Q: The target is DsrT, a dissimilatory sulfite reductase system component from an unclassified Candidatus Sulfopaludibacter.

Target sequence: MAVQSKEGIIESWLERVLRSDPGQSTAFLATERDPFRNPAGSTIRQALGILVDELLLGMDRGRITVAMDALMQIRAVQGLEPGHALEFLFQLKEILRSHLEGPEREFVNDRIDEVALLAFDLYMKYRERTYQARTNEARRRLFVMERRLAPCEEQDWQHRGGI

Starting binder: DEEKEELLEEIEEMIEEMQRQFENMADFFEALKNNGGGNDDQYERIKNYASDTMKSNFEPLQKIMEELLQ

Co-folded model of the target and the binder:
Amino acid sequence: MAVQSKEGIIESWLERVLRSDPGQSTAFLATERDPFRNPAGSTIRQALGILVDELLLGMDRGRITVAMDALMQIRAVQGLEPGHALEFLFQLKEILRSHLEGPEREFVNDRIDEVALLAFDLYMKYRERTYQARTNEARRRLFVMERRLAPCEEQDWQHRGGI
Amino acid sequence: DEEKEELLEEIEEMIEEMQRQFENMADFFEALKNNGGGNDDQYERIKNYASDTMKSNFEPLQKIMEELLQ
Repeated sequence: MAVQSKEGIIESWLERVLRSDPGQSTAFLATERDPFRNPAGSTIRQALGILVDELLLGMDRGRITVAMDALMQIRAVQGLEPGHALEFLFQLKEILRSHLEGPEREFVNDRIDEVALLAFDLYMKYRERTYQARTNEARRRLFVMERRLAPCEEQDWQHRGGI
Repeated sequence: DEEKEELLEEIEEMIEEMQRQFENMADFFEALKNNGGGNDDQYERIKNYASDTMKSNFEPLQKIMEELLQ
């Protein structure tokens, strides 16, 4: 695949990934390339670039895992529905249909399926952590509420003892 | 009571979000299967794993809600 075709694939893919996030400033995330001004967009762009490289070349599992882990951590924390969080893999197959032909397209589509399993496992890992944190916060709020509804045996001493 | 109602609403919202996510995920995997033409058994296993994982995250929230409604 030519280098310019790869850059076009990444830009098309990035645009679709960022457009699927209705709660964000999509234009800023897609266009601001300064990693200090747009760390989330920079992370997403870098991860997509690594994924395209490995899907077309060596399929280094270590690089794929690191890139996908970073991406799924962001998408799971953003509270995206699973379909939106994983839809970008479906869209990549669609994008590649117009850039690859014959056996190479089938070969890369099989690789995308392998990455989809990894993406799902990582997404569910981070989504579970997010739900656990929210559940723990709900449990903490219940504990505090129960203390407010119980008699406060010791607070009146300091209030009335203000001598 | 205002805090109890607020917490109940947040828990109900979390449960509704999880239910929407489960439905959306099922639709997404169905679409991937129909367009990929790949390994149907593999996609079905992913879908079942996702469903089981979402259900297991639901149970602790239901327990908290039941305690609040006592």

A: All structures and binding outcomes here are computed, not measured.

Q: How would Tyr43→Asn change the binder's interaction with the target?

A: It likely wouldn't change it. Neither side chain makes steady target contact from this spot in helix 2, which may explain the indifference. The starting design remains the running best.

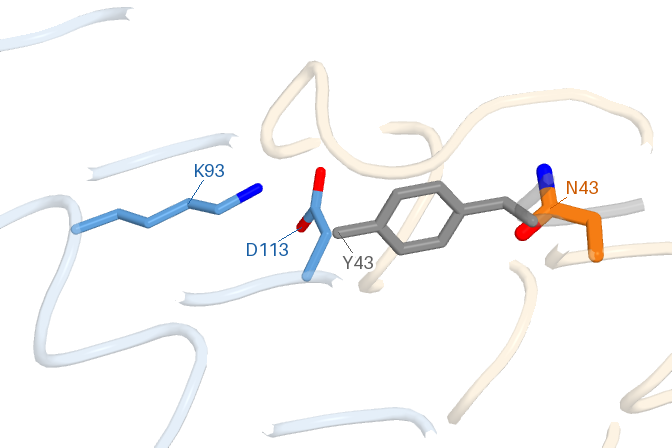
Tyr43→Asn with target Lys93 and Asp113, showing the old side chain in gray, the new in orange and target residues in blue. Each close-up shows one of several predicted models, with close polar atoms joined by dashes; some don't hold up in repeat predictions, and the text doesn't count them.

Q: Do Met25→Phe and Phe28→Asn together improve or spoil binding?

A: They are predicted to spoil it. In helix 1, Phe25 keeps methionine's contacts with target Pro82 and Phe120. Phe28 lies against target Gly83, Leu86 and Phe90, whereas Asn28 reaches only Gly83. Lost hydrophobic packing is a plausible cause, though the replacements aren't separated. Neither is kept.

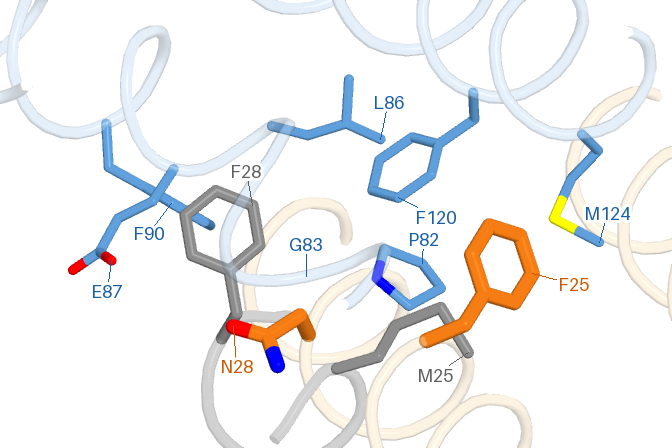
Met25→Phe and Phe28→Asn with target Pro82, Gly83, Leu86, Phe90 and Phe120.

Q: Is the Asn35→Arg variant a poorer binder than the running best?

A: No, it is predicted to be equivalent. Arginine still touches target Phe90 and adds a salt bridge to Glu94, perhaps too exposed to water to count for much. Asn35 stays.

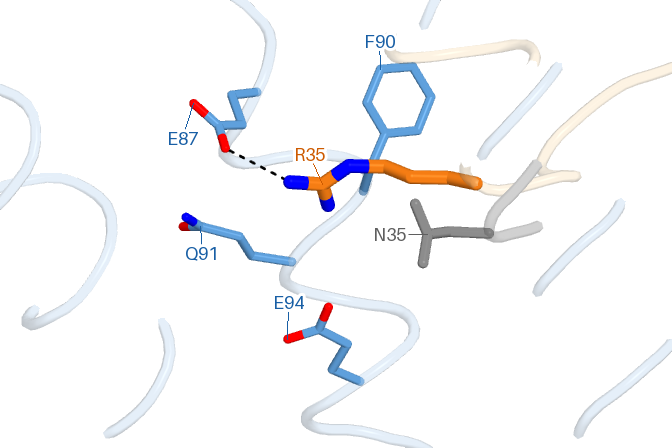
Asn35→Arg with target Phe90 and Glu94.

Q: True or false: Met25→Gly with Glu67→Thr weakens binding.

A: False, predicted binding strengthens. Gly25 only grazes target Pro82 and Phe120, while Thr67 in helix 2 retains glutamate's contact with target Leu142. Binder Gln21 trades a hydrogen bond to target Tyr131 for one to the Gly79 backbone. Removing bulk may let helix 1 settle differently, but neither replacement can be credited alone. Both enter the running best.

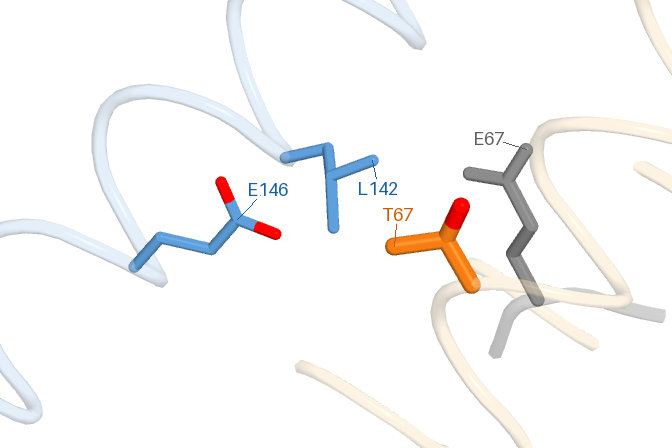
Glu67→Thr with target Leu142 and Glu146.

Q: Determine whether binding rises after Gly36→Ile.

A: No, it falls sharply in the prediction. Gly36, in the loop between the binder's helices, has no steady target contact; isoleucine meets target Phe90 and Asp113. Despite that gain, the turn may need glycine's backbone freedom, so glycine stays.

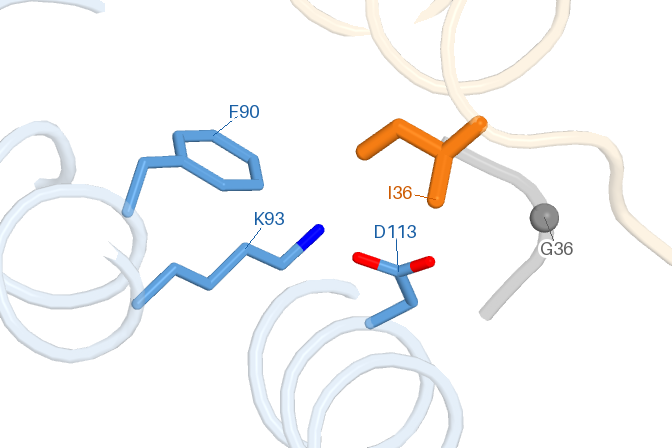
Gly36→Ile with target Phe90, Lys93 and Asp113, the old binder overlaid on the new pose.

Q: What's the binding outcome of Met18→Leu with Phe28→Ala?

A: A large predicted reduction. Leu18 rests on target Tyr131 as methionine does. Ala28, however, loses target Leu86 and Phe120 and only brushes Gly83 and Phe90. Removing the ring again seems the likelier cause, and the pair is discarded.

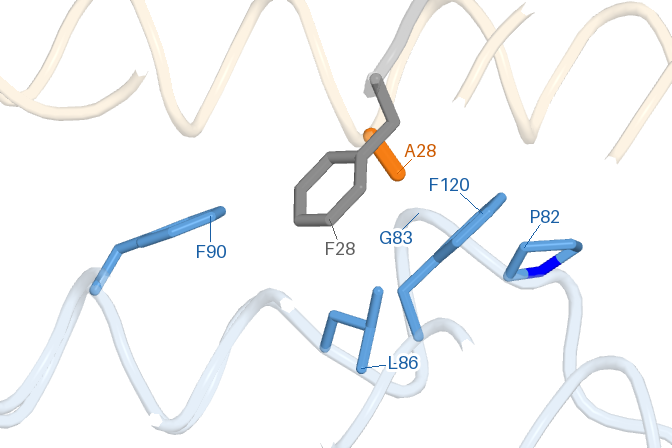
Phe28→Ala with target Gly83, Leu86, Phe90 and Phe120.

Q: How would Pro60→Ala change the interaction?

A: It would strengthen it, the prediction says. Both residues make only glancing contact with target Thr135 and Arg139, but proline disrupts helices and alanine favors them. A more regular helix 2 may explain the gains elsewhere: binder Met14 meets target Tyr131, and binder Glu17 forms a hydrogen bond to Tyr131 and a salt bridge to Arg127. This becomes the running best.

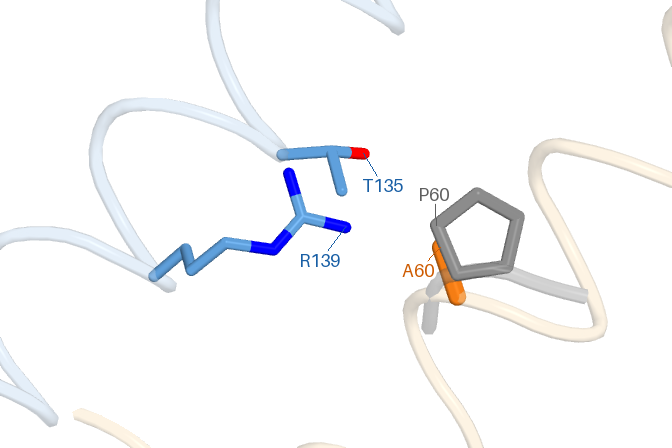
Pro60→Ala with target Thr135 and Arg139.

Q: Do Met14→Phe and Ile46→Met improve or spoil binding?

A: They are expected to spoil it badly. Phe14 in helix 1 still contacts target Tyr131 and Arg134, but binder Glu17 loses its hold on Tyr131. Met46 in helix 2 keeps target Leu117 and Phe120 and loses Asp121. Either change of shape could be responsible, and neither is kept.

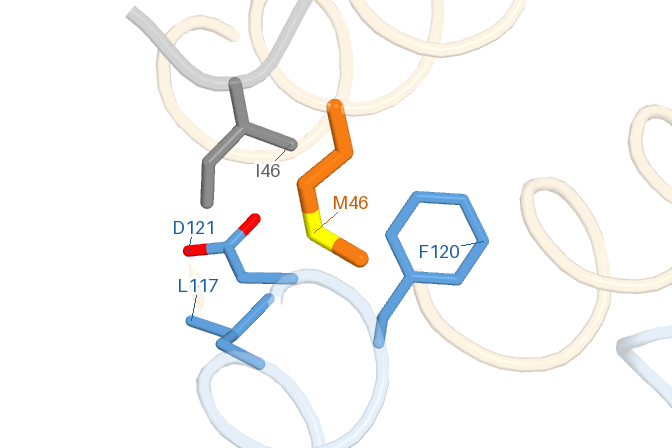
Ile46→Met with target Leu117, Phe120 and Asp121.

Q: Is the variant with Gln42→Asp and Thr53→Ser a poorer binder than the running best?

A: Yes, far poorer as modelled. These helix 2 positions still touch target Leu117 and Glu128, respectively, so their own contacts explain little. Binder Glu17 loses its links to target Arg127 and Tyr131, suggesting a wider shift. Both replacements are dropped.

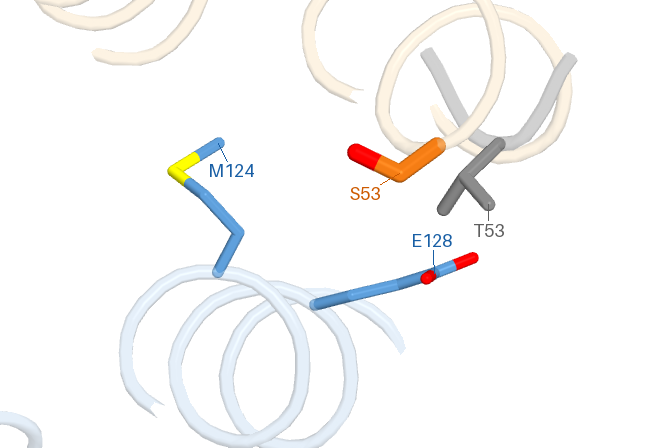
Thr53→Ser with target Met124 and Glu128.

Q: True or false: Leu32→Asn with Tyr49→Trp weakens binding.

A: True, predicted binding weakens. Leu32, late in helix 1, nestles against target Phe90, Ala116, Leu117 and Phe120. Asparagine keeps only Phe90 of these and hydrogen-bonds to Lys93 and Asp113. Trp49 exchanges tyrosine's contact with target Lys125 for Phe120, Asp121 and Met124. The new contacts may not repay the lost leucine packing. Neither replacement is kept.

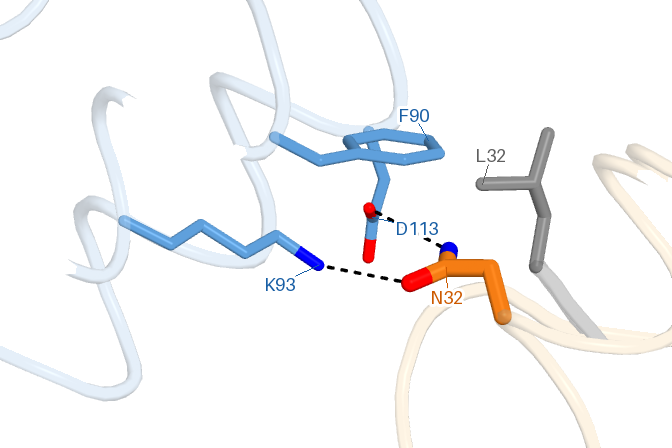
Leu32→Asn with target Phe90, Lys93 and Asp113, the old binder overlaid on the new pose.

Q: Determine whether binding rises after Ala60→Ile.

A: No, computed binding falls steeply. Isoleucine presses against target Thr135 and Arg139, which alanine hardly reaches, but the binder's Met14 contact with target Tyr131 and Glu17 salt bridge to target Arg127 disappear. A bulky, branched side chain may disturb how the helices sit. Ala60 stays.

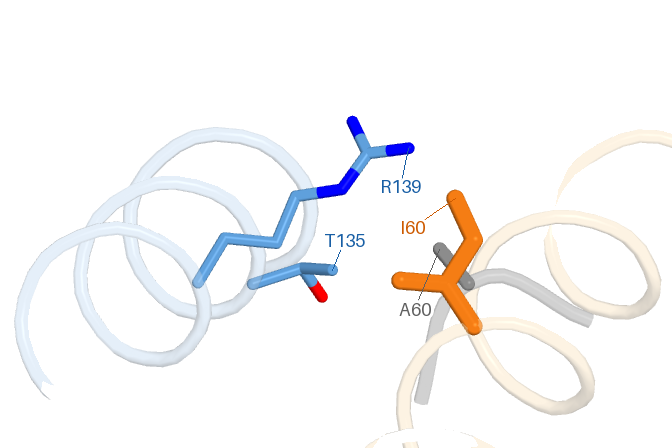
Ala60→Ile with target Thr135 and Arg139.

Q: What's the binding outcome of Ile11→Val with Gly38→Asn?

A: A predicted reduction. Position 11 in helix 1 skims target Ala138 either way, and loop position 38 shifts its faint contact from target Leu117 to Asp113. The direct contacts don't explain the decline, though losing another loop glycine could matter. The running best is unchanged.

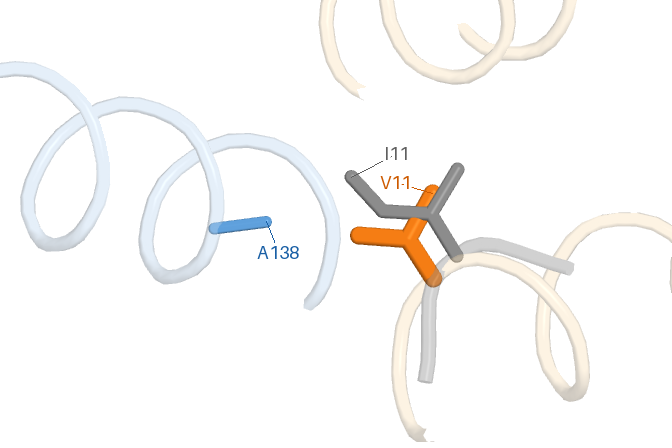
Ile11→Val with target Ala138.

Q: How would Ile46→Leu change the interaction?

A: It would weaken it greatly, by prediction. Leucine keeps target Leu117 and Asp121 but loses Phe120, and binder Glu17 lets go of target Arg127 and Tyr131. Since the two side chains are isomers, shape appears to matter beyond hydrophobicity. Ile46 stays.

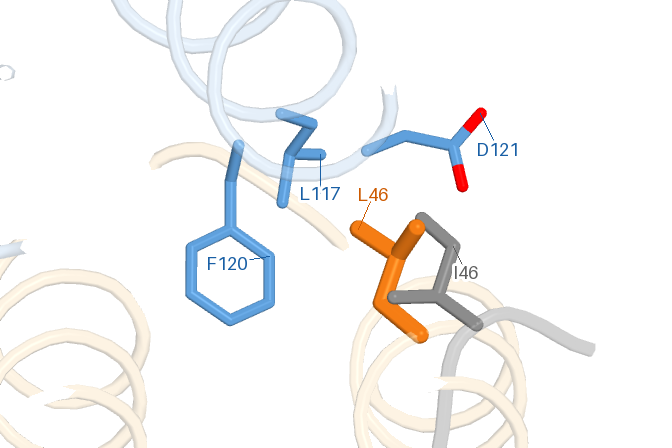
Ile46→Leu with target Leu117, Phe120 and Asp121.

Q: Does Leu32→Phe improve or spoil binding?

A: It is predicted to spoil it severely. The ring touches target Phe90, Asp113 and Leu117 but, like asparagine, misses Ala116 and Phe120. Leucine seems to fit this hydrophobic patch better than either, and is retained.

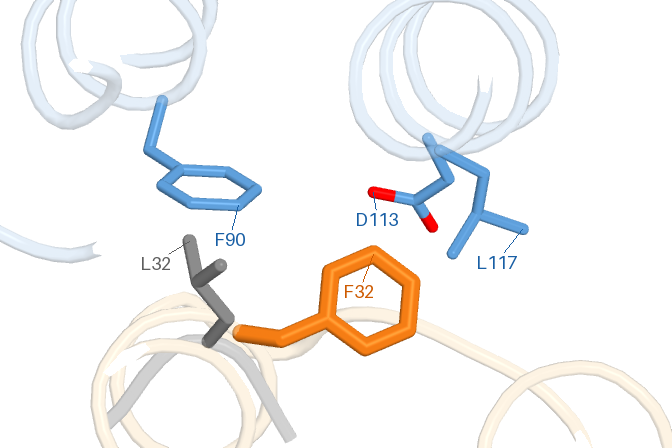
Leu32→Phe with target Phe90, Asp113 and Leu117.

Q: Is the Asn24→Gln variant a poorer binder than the running best?

A: Yes, a much poorer one in the prediction. From helix 1, Asn24 hydrogen-bonds to target Glu81 and the Gly83 backbone. Glutamine still lies against Glu81 and Pro82 but makes neither bond, probably because its extra carbon misplaces the amide. Asn24 stays.

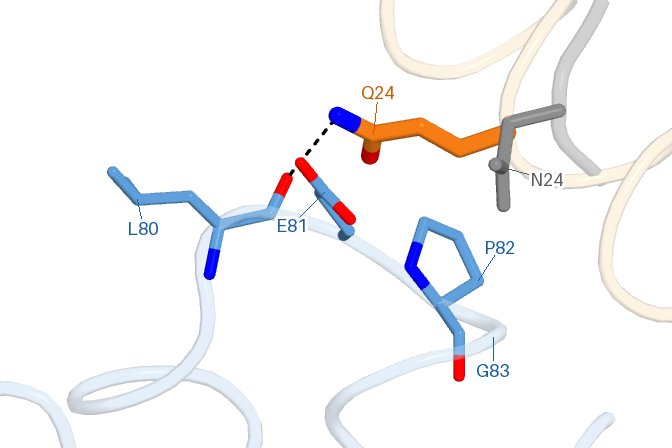
Asn24→Gln with target Glu81, Pro82 and Gly83.

Q: True or false: Met14→Ile weakens binding.

A: True, it is predicted to become far weaker. Isoleucine keeps target Arg134 but loses Tyr131, and binder Glu17 loses its bonds to target Arg127 and Tyr131. Methionine's slender, flexible chain may suit this spot better than a branch or a ring, and it is kept.

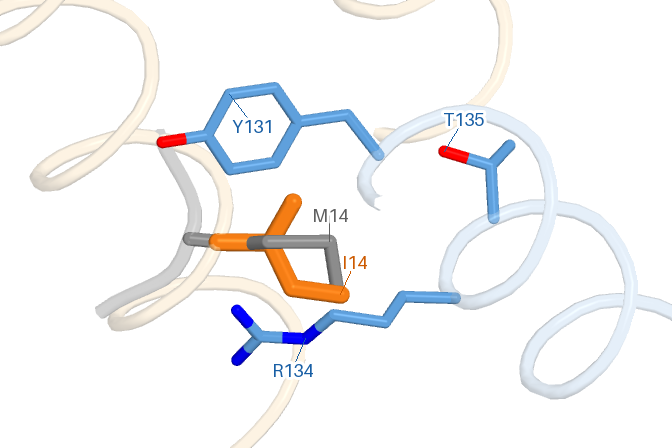
Met14→Ile with target Tyr131 and Arg134.

Q: Determine whether binding rises after Phe28→Ala with Thr53→Ala.

A: No, modelled binding drops heavily. Ala28 loses target Leu86 and Phe90, and Ala53 scarcely reaches target Glu128, which threonine leans on. Every variant lacking Phe28 so far fares worse, implicating the ring, although each carries a second replacement. The pair is discarded.

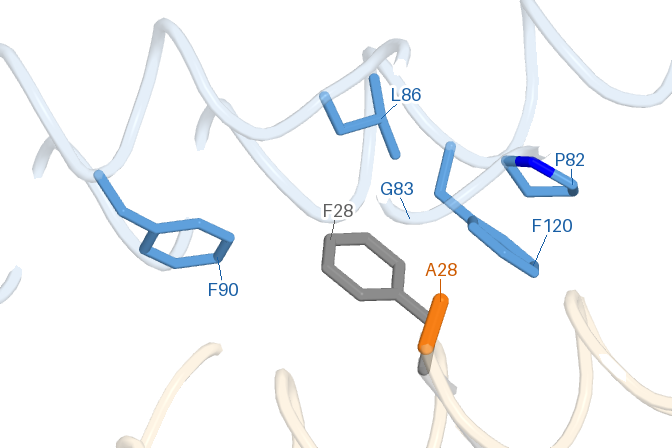
Phe28→Ala with target Gly83, Leu86, Phe90 and Phe120.

Q: What's the binding outcome of Thr53→Asn with Asn57→Thr?

A: A predicted improvement. Asn53 maintains the contact with target Glu128. Thr57, a turn further along helix 2, preserves the hydrogen bond to Glu128 and adds packing against target Tyr131. Threonine's hydroxyl and methyl could serve both roles, though its contribution isn't isolated. Both replacements are carried forward.

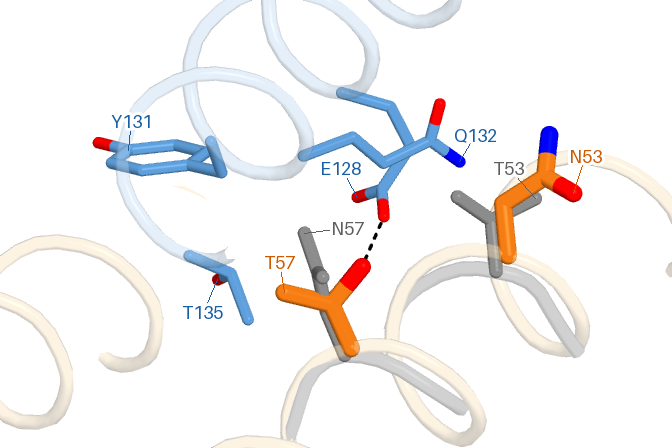
Thr53→Asn and Asn57→Thr with target Glu128 and Tyr131.

Q: Which design is best overall?

A: That last variant, predicted to bind far better than the start. It carries Met25→Gly, Thr53→Asn, Asn57→Thr, Pro60→Ala and Glu67→Thr.

Final binder: DEEKEELLEEIEEMIEEMQRQFENGADFFEALKNNGGGNDDQYERIKNYASDNMKSTFEALQKIMETLLQ

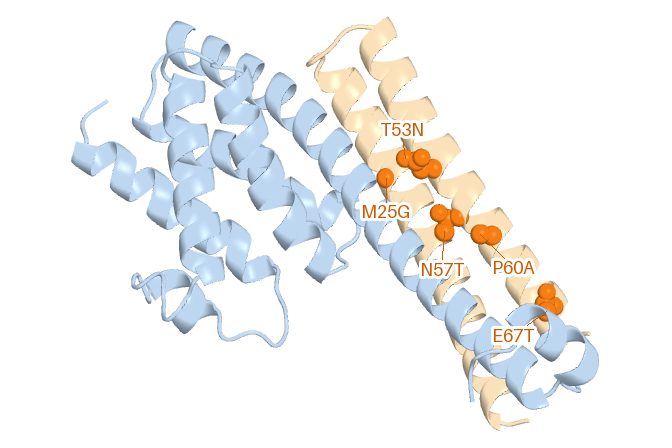
The final complex, with the target pale blue, the binder pale orange and side chains that differ from the start as orange spheres.

Q: What does this target want from a binder?

A: The predictions favor closely fitted hydrophobic side chains around target Phe90, Leu117 and Phe120: an aromatic ring at binder position 28, leucine at 32 and isoleucine at 46. Around target Tyr131, they favor the binder's flexible Met14, an acidic Glu17 pairing with target Arg127 and Arg134, and Asn53 with Thr57 beside target Glu128. The binder's short Asn24 amide hydrogen-bonds to target Glu81 and Gly83, while Gln21 bonds to the nearby target loop backbone.

They also favor a small, helix-friendly residue at binder position 60, glycine at 36, and Gly25 together with Thr67. They argue against bulk at 36 or 60, stripping the ring from 28, and seemingly conservative replacements at 14, 24, 32 or 46. Extra contacts alone offer little, especially when existing packing and hydrogen bonds are lost.